Interface mutations in a minibinder against the HPr family phosphocarrier protein of Collinsella intestinalis

The target is an HPr family phosphocarrier protein from Collinsella intestinalis. Its binding site is a mostly helical surface where exposed methionines form a nonpolar patch, bordered by an arginine and polar loop residues.

Target sequence: MVSDKATLVNPQGLHMRPAGLFASTMGKFASEVTVVAPDKEVNGKSPMALMAAGIPCGTEVEVKCDGADEKEALAAAIELIKSGLGE

Starting minibinder, 94 residues: DEIERILSKIKPGRLENVAKFMILVAKQSVPNKRARRRLLRELRKLLREIKKNKKKSEKYRRKLIRIARKIKKEISPEDFRMFLKVLVLYFVNN

Here is the predicted structure of the unmutated complex.
């Protein structure tokens, strides 16, 4: 298992489009992907769970990846968050 | 139409979660305040009906199709494409 931290920088945070982009990208990896925010852990491959968590812009999250491609999944997740999740 | 085609493929047992997903979409992606309130009222009533009686699934599917068409009119094309993508990937089948 590997993990790293990144801060949401996009204005909408994990709204539908950013959540959908994150979840669909993570779905390409075999690893389990967990997004950890204060008070919650969320399946990073579930757009509904990400939307429901309502994690706003400015929140620092920890992304945990566990699986055969965990390093690649983590790198992709951190890059997505740092790039602003398409916003 | 594509909404009806996609929603017709969703298993009856998943319709409660489709309603919950549409509530999140209306809250997060419908900018017009009056339209958002109307959509949320419709969806919350439907969610309560589904929870009370799961045997009327085809009635609920038709109501979800009608509500999804209203959502399409209220959200951006980009949001609508993601709405359909989520329906296919997470509710139709893997």
């Amino acid at each position: 298992m590997v993990s790293d931290k990144a801060t949401l920088v996009n204005p909408q945070g994990l709204h539908m489009r950013p959540a959908g982009l994150f979840a669909s990208t993570m779905g390409k990896f075999a690893s389990e992907v967990t997004v950890v925010a204060p008070d919650k852990e969320v399946n990073g491959k579930s757009p509904m769970a990400l939307m429901a968590a309502g994690i706003p812009c400015g929140t620092e999250v920890e992304v945990k990846c566990d699986g055969a491609d965990e390093k690649e999944a983590l790198a992709a997740a951190i890059e997505l968050i740092k790039s602003g999740l398409g916003e | 139409d594509e909404i009806e085609r996609i929603l017709s493929k969703i298993k009856p047992g998943r319709l409660e979660n489709v309603a919950k997903f549409m509530i999140l979409v209306a809250k997060q992606s419908v900018p017009n305040k009056r339209a958002r309130r109307r959509l949320l009222r419709e969806l919350r009533k439907l969610l309560r009906e589904i929870k009370k009686n799961k045997k009327k699934s085809e009635k609920y599917r038709r109501k979800l199709i009608r509500i999804a068409r209203k959502i399409k009119k209220e959200i951006s094309p980009e949001d609508f494409r993601m709405f359909l993508k989520v329906l296919v990937l997470y509710f139709v089948n893997n």

The binder meets this site with two helices. From helix 2, K20 lies against target M48, F21 and L24 against target M51, and V25 against target M16, while Q28 hydrogen-bonds to the target backbone. From helix 5, E78, D79, M82 and F83 gather around target M16 and R17, and V86 and Y90 rest on target P47.

All structures and binding effects here are computed and would need to be confirmed by experiment. Each trial mutates the working design, meaning the best binder so far, and is compared with it.

Trial 1. The predicted affinity of the K20Y and F21L variant comes out far behind that of the starting design. Beforehand, binder K20 lies against target M48 and binder F21 against target M51; afterwards, the binder cannot be placed reliably. A bulky ring at position 20, the loss of one at 21, or both may spoil the fit to these methionines. Neither mutation is kept.

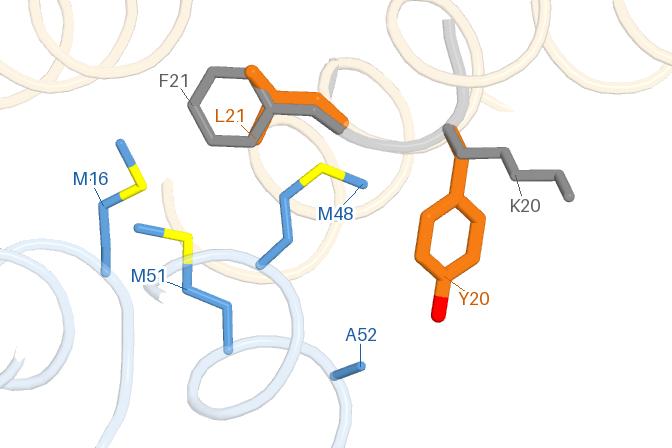
K20Y and F21L near target M16, M48, M51 and A52, with old side chains in gray, new ones in orange and target residues in blue. In every panel, a dashed line is a polar contact in that particular model; only those that persist from model to model count as bonds in the text.

Trial 2. As for F21L with L89I, the binder is predicted to end up binding far worse. Binder F21 covers target M51, whereas binder L89 only grazes target S24, and the variant has no dependable binding geometry. The recurrence of F21L suggests that leucine substitutes poorly for the aromatic ring, although it is not tested alone.

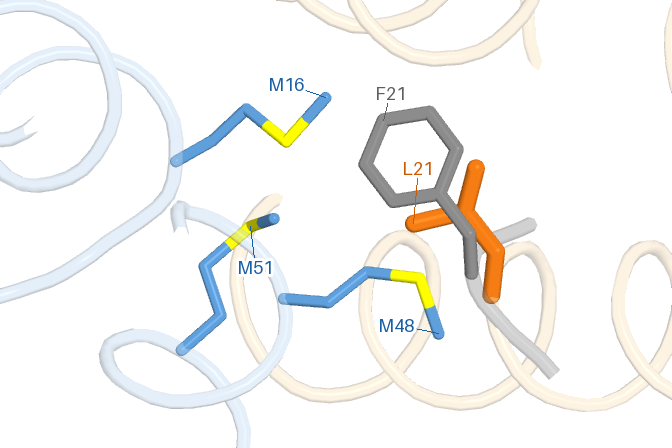
F21L beside target M16, M48 and M51.

Trial 3. If F83L is made in this binder, predicted binding goes down. The phenylalanine sits against target M16, which the leucine scarcely reaches. Aromatic rings pair well with methionine, and the smaller side chain probably leaves this one less well covered. F83 stays.

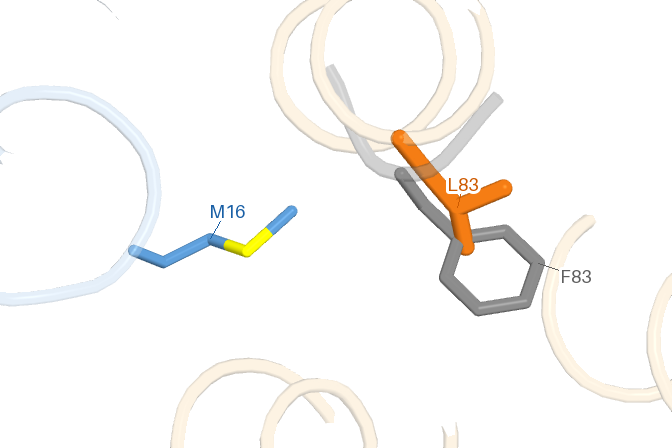
F83L beside target M16.

Trial 4. Computationally, the binder carrying F21W and M82G binds very unfavorably compared with the working design. Binder F21 originally contacts target M51, and binder M82 spans target M16, R17 and G20; no trustworthy complex emerges for the variant. Glycine removes a packing side chain and tends to weaken helices, while tryptophan may crowd position 21, but the two effects cannot be separated.

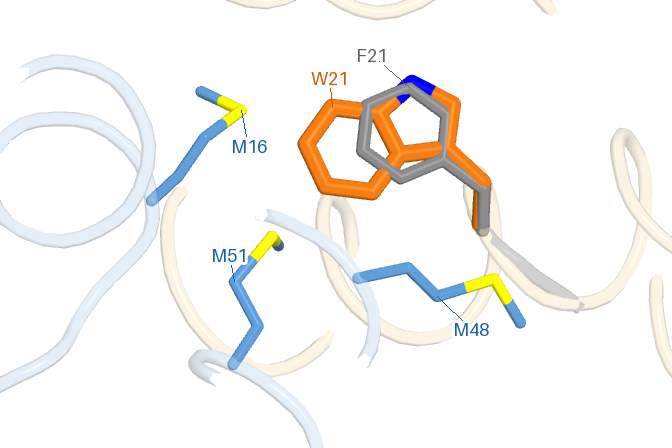
F21W, superimposed on the working design's pose, with target M16, M48 and M51.

Trial 5. Predicted binding with M82W worsens sharply. The tryptophan keeps the methionine's contacts with target R17 and G20, but leaves target M16 and reaches target L21 instead. Reduced coverage of M16 may be costly in this particular design, although the exchange alone does not explain so large a drop.

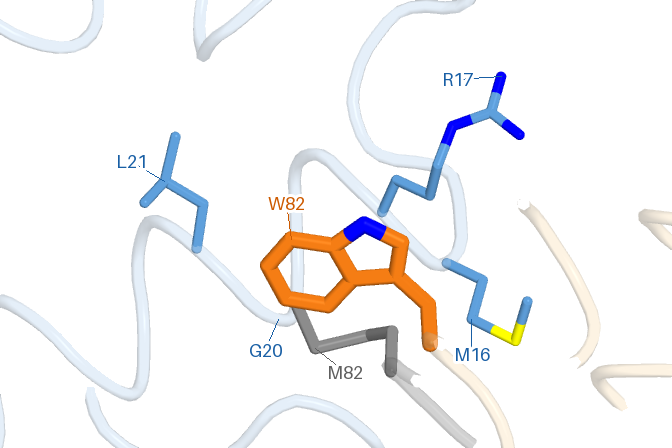
M82W among target M16, R17, G20 and L21.

Trial 6. Once D79P is in place, the binder is expected to hold the target far more loosely. Binder D79 forms a salt bridge with target R17 and lies against both it and target M16. The variant's position on the target is uncertain. Proline removes the negative charge and can distort helix 5, and either could account for the loss.

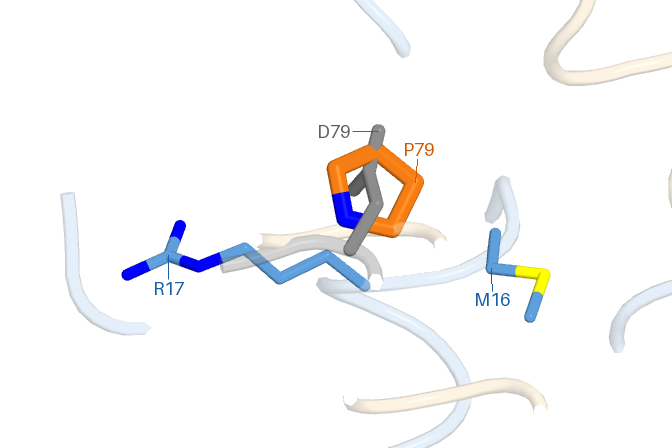
D79P next to target M16 and R17.

Trial 7. The modelled affinity of the Q28L and D79R variant falls behind that of the working design. Binder Q28 originally hydrogen-bonds to the backbone of target M16 and M51, and binder D79 pairs with target R17. The variant docks differently: L28 lies among target V42, A49, A52 and A53 and makes a backbone hydrogen bond to target K40, while R79 bonds to the backbone of target A53 but sits near the positive K40. The original arrangement plausibly depends on one or both of the replaced polar groups.

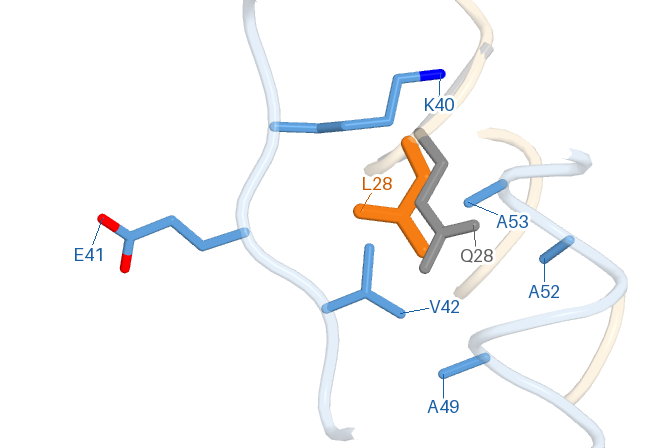
Q28L near target K40, V42, A49, A52 and A53, with the earlier binder superimposed on the new pose.

Trial 8. As for Q28N with D79E, the binder ends up with far weaker predicted binding. No reliable complex shows what becomes of the bonds to the target backbone or the salt bridge to target R17. Both mutations preserve the functional group while changing side-chain length, which suggests that reach matters at one or both positions.

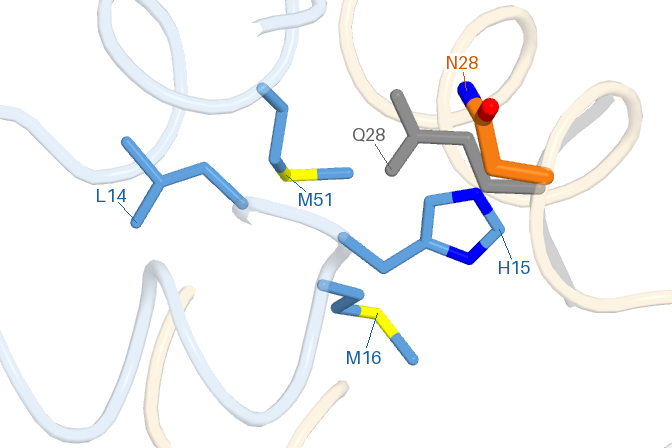
Q28N, superimposed on the working design's pose, with target L14, H15, M16 and M51.

Trial 9. If E78K and V86A are made together, computed binding goes down steeply. Binder E78 originally lies along target R17, and binder V86 on target P47. The binder now shifts, leaving K78 without a lasting partner and A86 just brushing target M51 and A52. A positive charge near the arginine and lost bulk over the proline could each contribute.

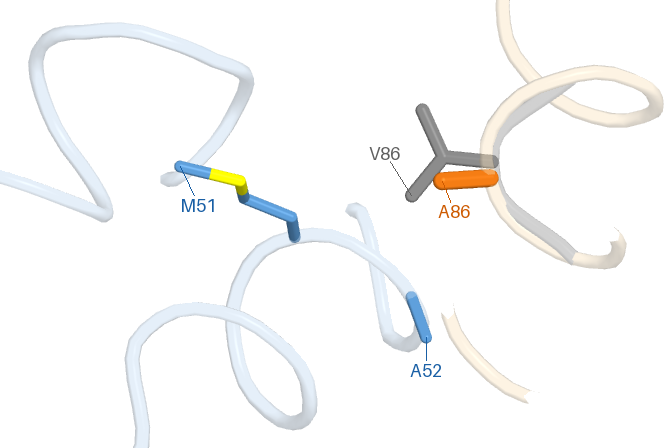
V86A near target M51 and A52, with the earlier binder superimposed on the new pose.

Trial 10. Computationally, the binder carrying R14G and Q28D binds much less favorably than the working design. Binder R14 has no persistent target contact, while Q28 bonds to the target backbone; the variant's placement is unresolved. Aspartate cannot donate hydrogen bonds as glutamine can, and glycine may loosen helix 2. The starting sequence remains the working design.

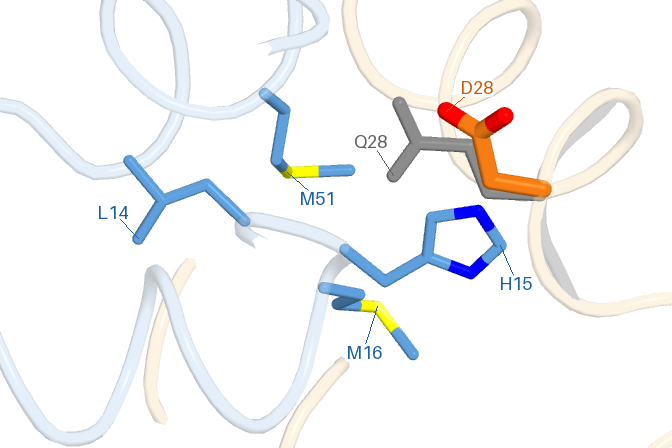
Q28D, superimposed on the working design's pose, with target L14, H15, M16 and M51.

Trial 11. Predicted binding with S29E improves greatly. The serine only skims target M16, whereas the glutamate lies against target H15 and M16 and hydrogen-bonds to H15 and to the M16 backbone. The longer, acidic side chain appears to reach polar groups that serine cannot. The gain comes even though binder Q28 gives up its bond to the backbone of target M16 and binder D79 no longer rests on that residue. S29E enters the working design.

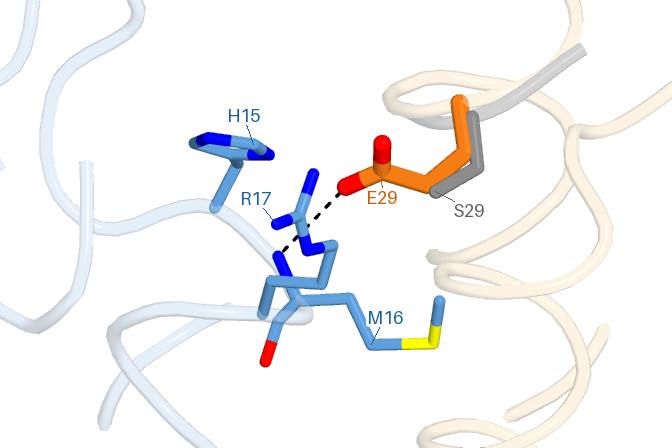
S29E beside target H15, M16 and R17.

Trial 12. Once N17K and Y90E are in place, the binder is predicted to bind more tightly. Binder K17 settles against target M48, which the asparagine hardly meets. In the S29E design, binder Y90 contacts target A23 and P47 and bonds to the backbone of target A23 and S24. E90 instead lies along target S46, P47 and M48, hydrogen-bonding to S46 and the M48 backbone. A carboxylate probably suits the start of this target helix, where backbone amides are exposed, but either mutation could supply the gain. Both are carried forward.

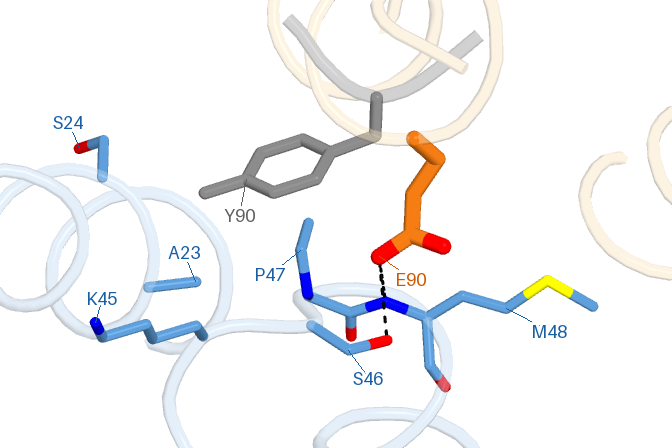
Y90E with target A23, S24, S46, P47 and M48.

Trial 13. The predicted affinity of the M82W variant, set against the updated working design, comes out about even. As in trial 5, tryptophan trades target M16 for target L21 while retaining target R17 and G20. The mutations acquired since then may cushion the exchange, perhaps because binder E29 now also engages target M16. With no clear gain, M82 stays.

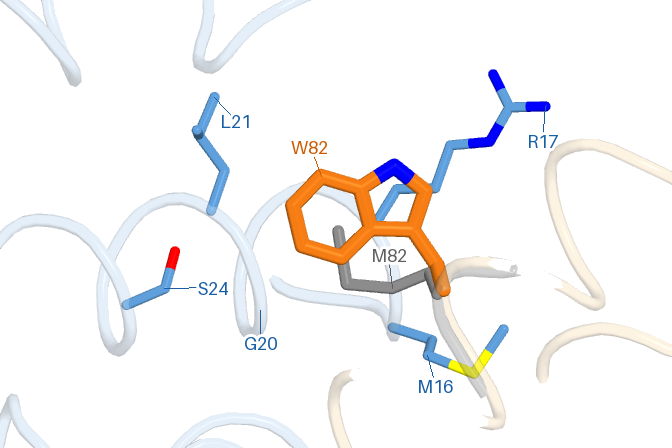
M82W among target M16, R17, G20, L21 and S24.

Trial 14. As for K20I with M82W, the binder is expected to bind about as well as before. Binder K20 by now only grazes target M48; isoleucine makes fuller contact, but binder K17 and L24 lose theirs with that methionine. W82 again contacts target R17, G20 and L21. Packing seems to be redistributed without net benefit, and neither mutation is kept.

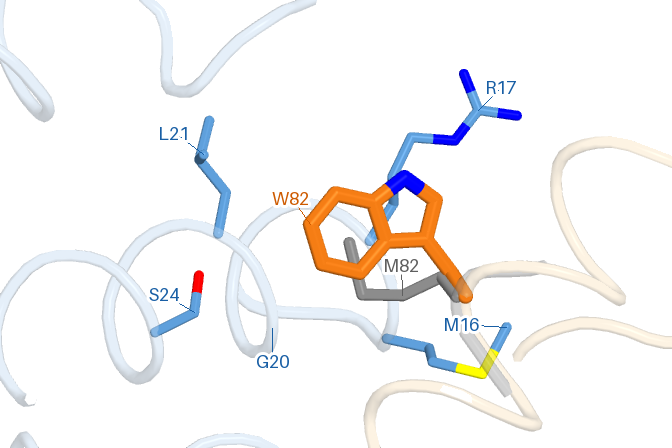
M82W in the double mutant, with target M16, R17, G20, L21 and S24.

Trial 15. If K17E and D79H are introduced, predicted binding drops sharply. In the working design, binder K17 rests on target M48 and binder D79 pairs with target R17; the variant yields no credible bound arrangement. Histidine cannot supply the negative charge for that salt bridge, a likely cost, although the charge reversal at binder position 17 may add to it.

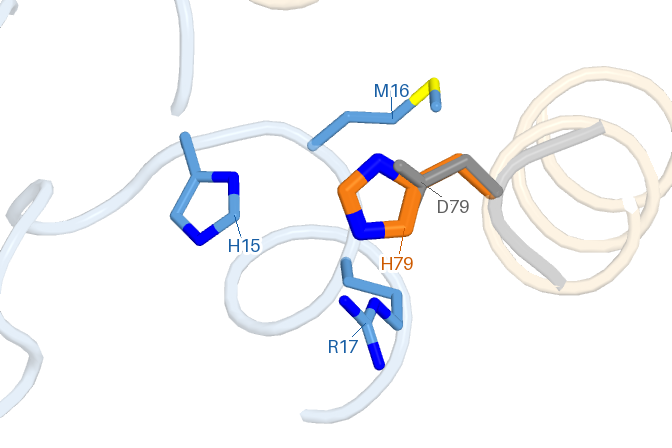
D79H, superimposed on the working design's pose, with target H15, M16 and R17.

Trial 16. Computationally, the binder carrying K85R and E90G compares very unfavorably with the working design. Position 85 loses only a glancing contact with target S24. Position 90 loses all its interactions with target S46, P47 and M48, and binder K17 also leaves target M48. Removal of the glutamate is the likelier cause, though the trial does not isolate it.

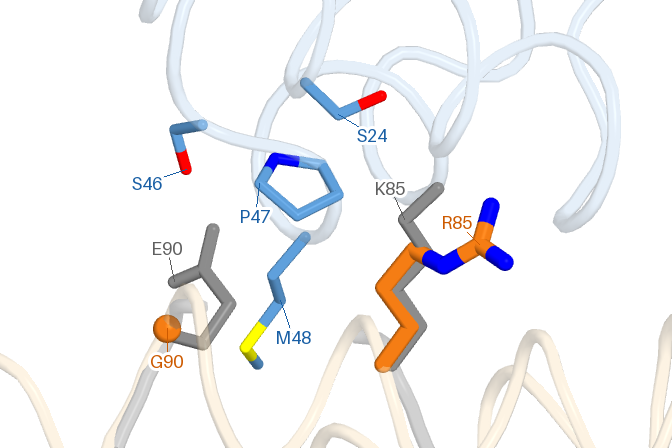
K85R and E90G near target S24, S46, P47 and M48.

Trial 17. Modelled binding with F21Y and V86M worsens greatly. Binder Y21 keeps the phenylalanine's contacts with target M48 and M51, and M86 extends beyond the valine's partner, target P47, to target M16, G20 and M51. Binder D79 regains target M16, while binder K17 loses target M48. These contacts do not readily explain the drop; crowding by the methionine or burial of the tyrosine hydroxyl is possible.

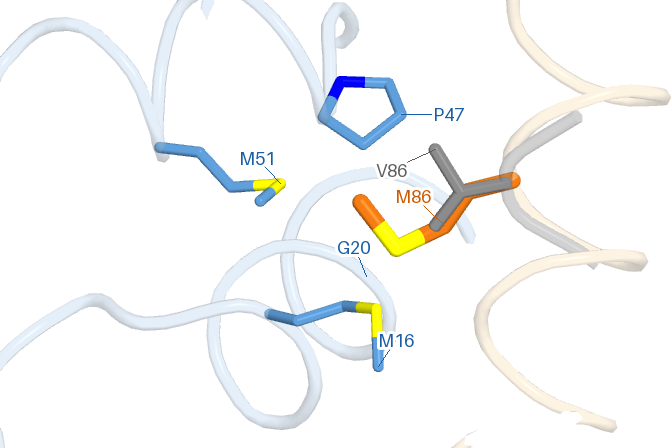
V86M among target M16, G20, P47 and M51.

Trial 18. Once Q28W and E78N are in place, the binder is predicted to bind far more loosely. Binder Q28 lies against target M51 and bonds to its backbone, whereas tryptophan rests on target G54 instead. Binder E78, which in this working design forms a salt bridge with target R17, gives way to an asparagine that scarcely reaches it. Binder K17 also loses target M48. Either missing polar interaction could underlie the decline.

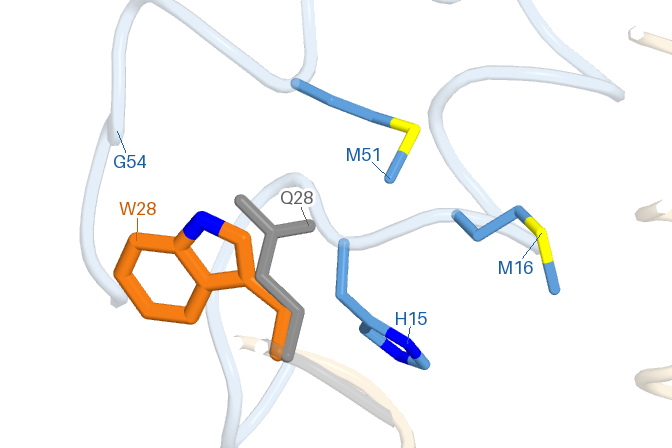
Q28W near target H15, M16, M51 and G54.

Trial 19. The predicted affinity of the K20A and E29R variant comes out behind that of the working design. Position 20 only brushes target M48 in either form. Binder R29 retains contact with target M16 and bonds to target Q12, but loses the glutamate's bonds to target H15 and the M16 backbone and brings positive charge near target R17. These changes probably outweigh the return of binder Q28 and D79 to target M16, although K20A may contribute. Neither mutation is kept.

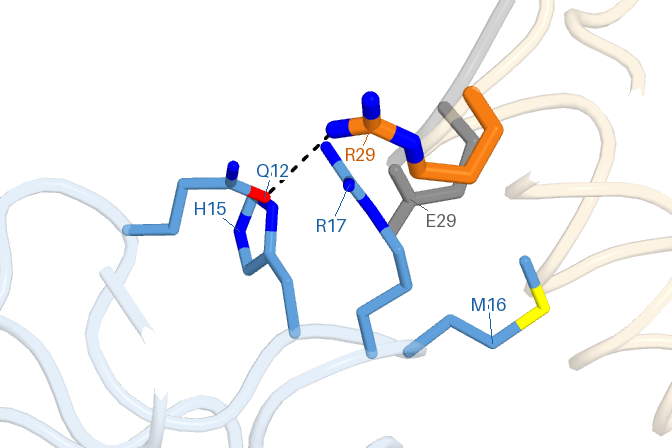
E29R with target Q12, H15, M16 and R17.

The best design overall is that of trial 12, carrying N17K, S29E and Y90E. It is predicted to bind far better than the starting design, and its interface is modelled with confidence.

Final sequence: DEIERILSKIKPGRLEKVAKFMILVAKQEVPNKRARRRLLRELRKLLREIKKNKKKSEKYRRKLIRIARKIKKEISPEDFRMFLKVLVLEFVNN

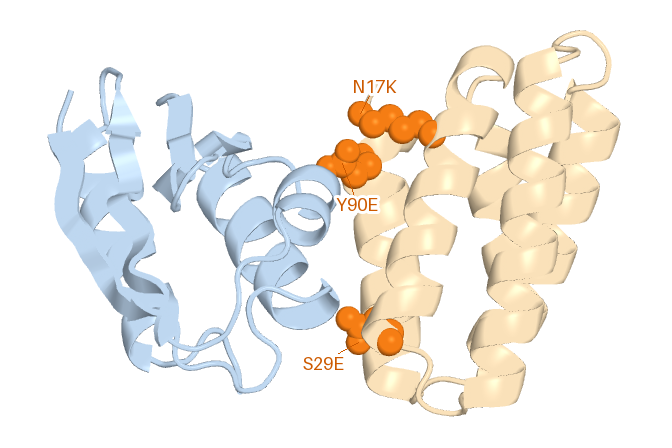
The final complex, with the target in pale blue, the binder in pale orange and the side chains from N17K, S29E and Y90E as orange spheres.

The predictions favor a closely fitted nonpolar center. Binder F21 and L24 cover target M48 and M51, with K17 alongside M48; binder V25, M82 and F83 surround target M16; and binder V86 and L89 cover target P47. Phenylalanine is preferred to leucine at position 83, and paired mutations suggest keeping phenylalanine at 21 and valine at 86. Tryptophan at 82 is neutral at best and very costly in the starting design.

Around this center, the predictions favor acidic and hydrogen-bonding side chains of suitable length. The clearest case is glutamate at binder position 29, which reaches target H15 and the M16 backbone. Evidence mostly from paired mutations also supports glutamate at 90 for target S46 and the M48 backbone, glutamine at 28 for the backbone of target M51, and binder E78 and D79 facing target R17. On the same computed evidence, a binder should avoid positive charge near target R17, proline or glycine at contact positions in helix 5, and changes in size or reach where a side chain already fits.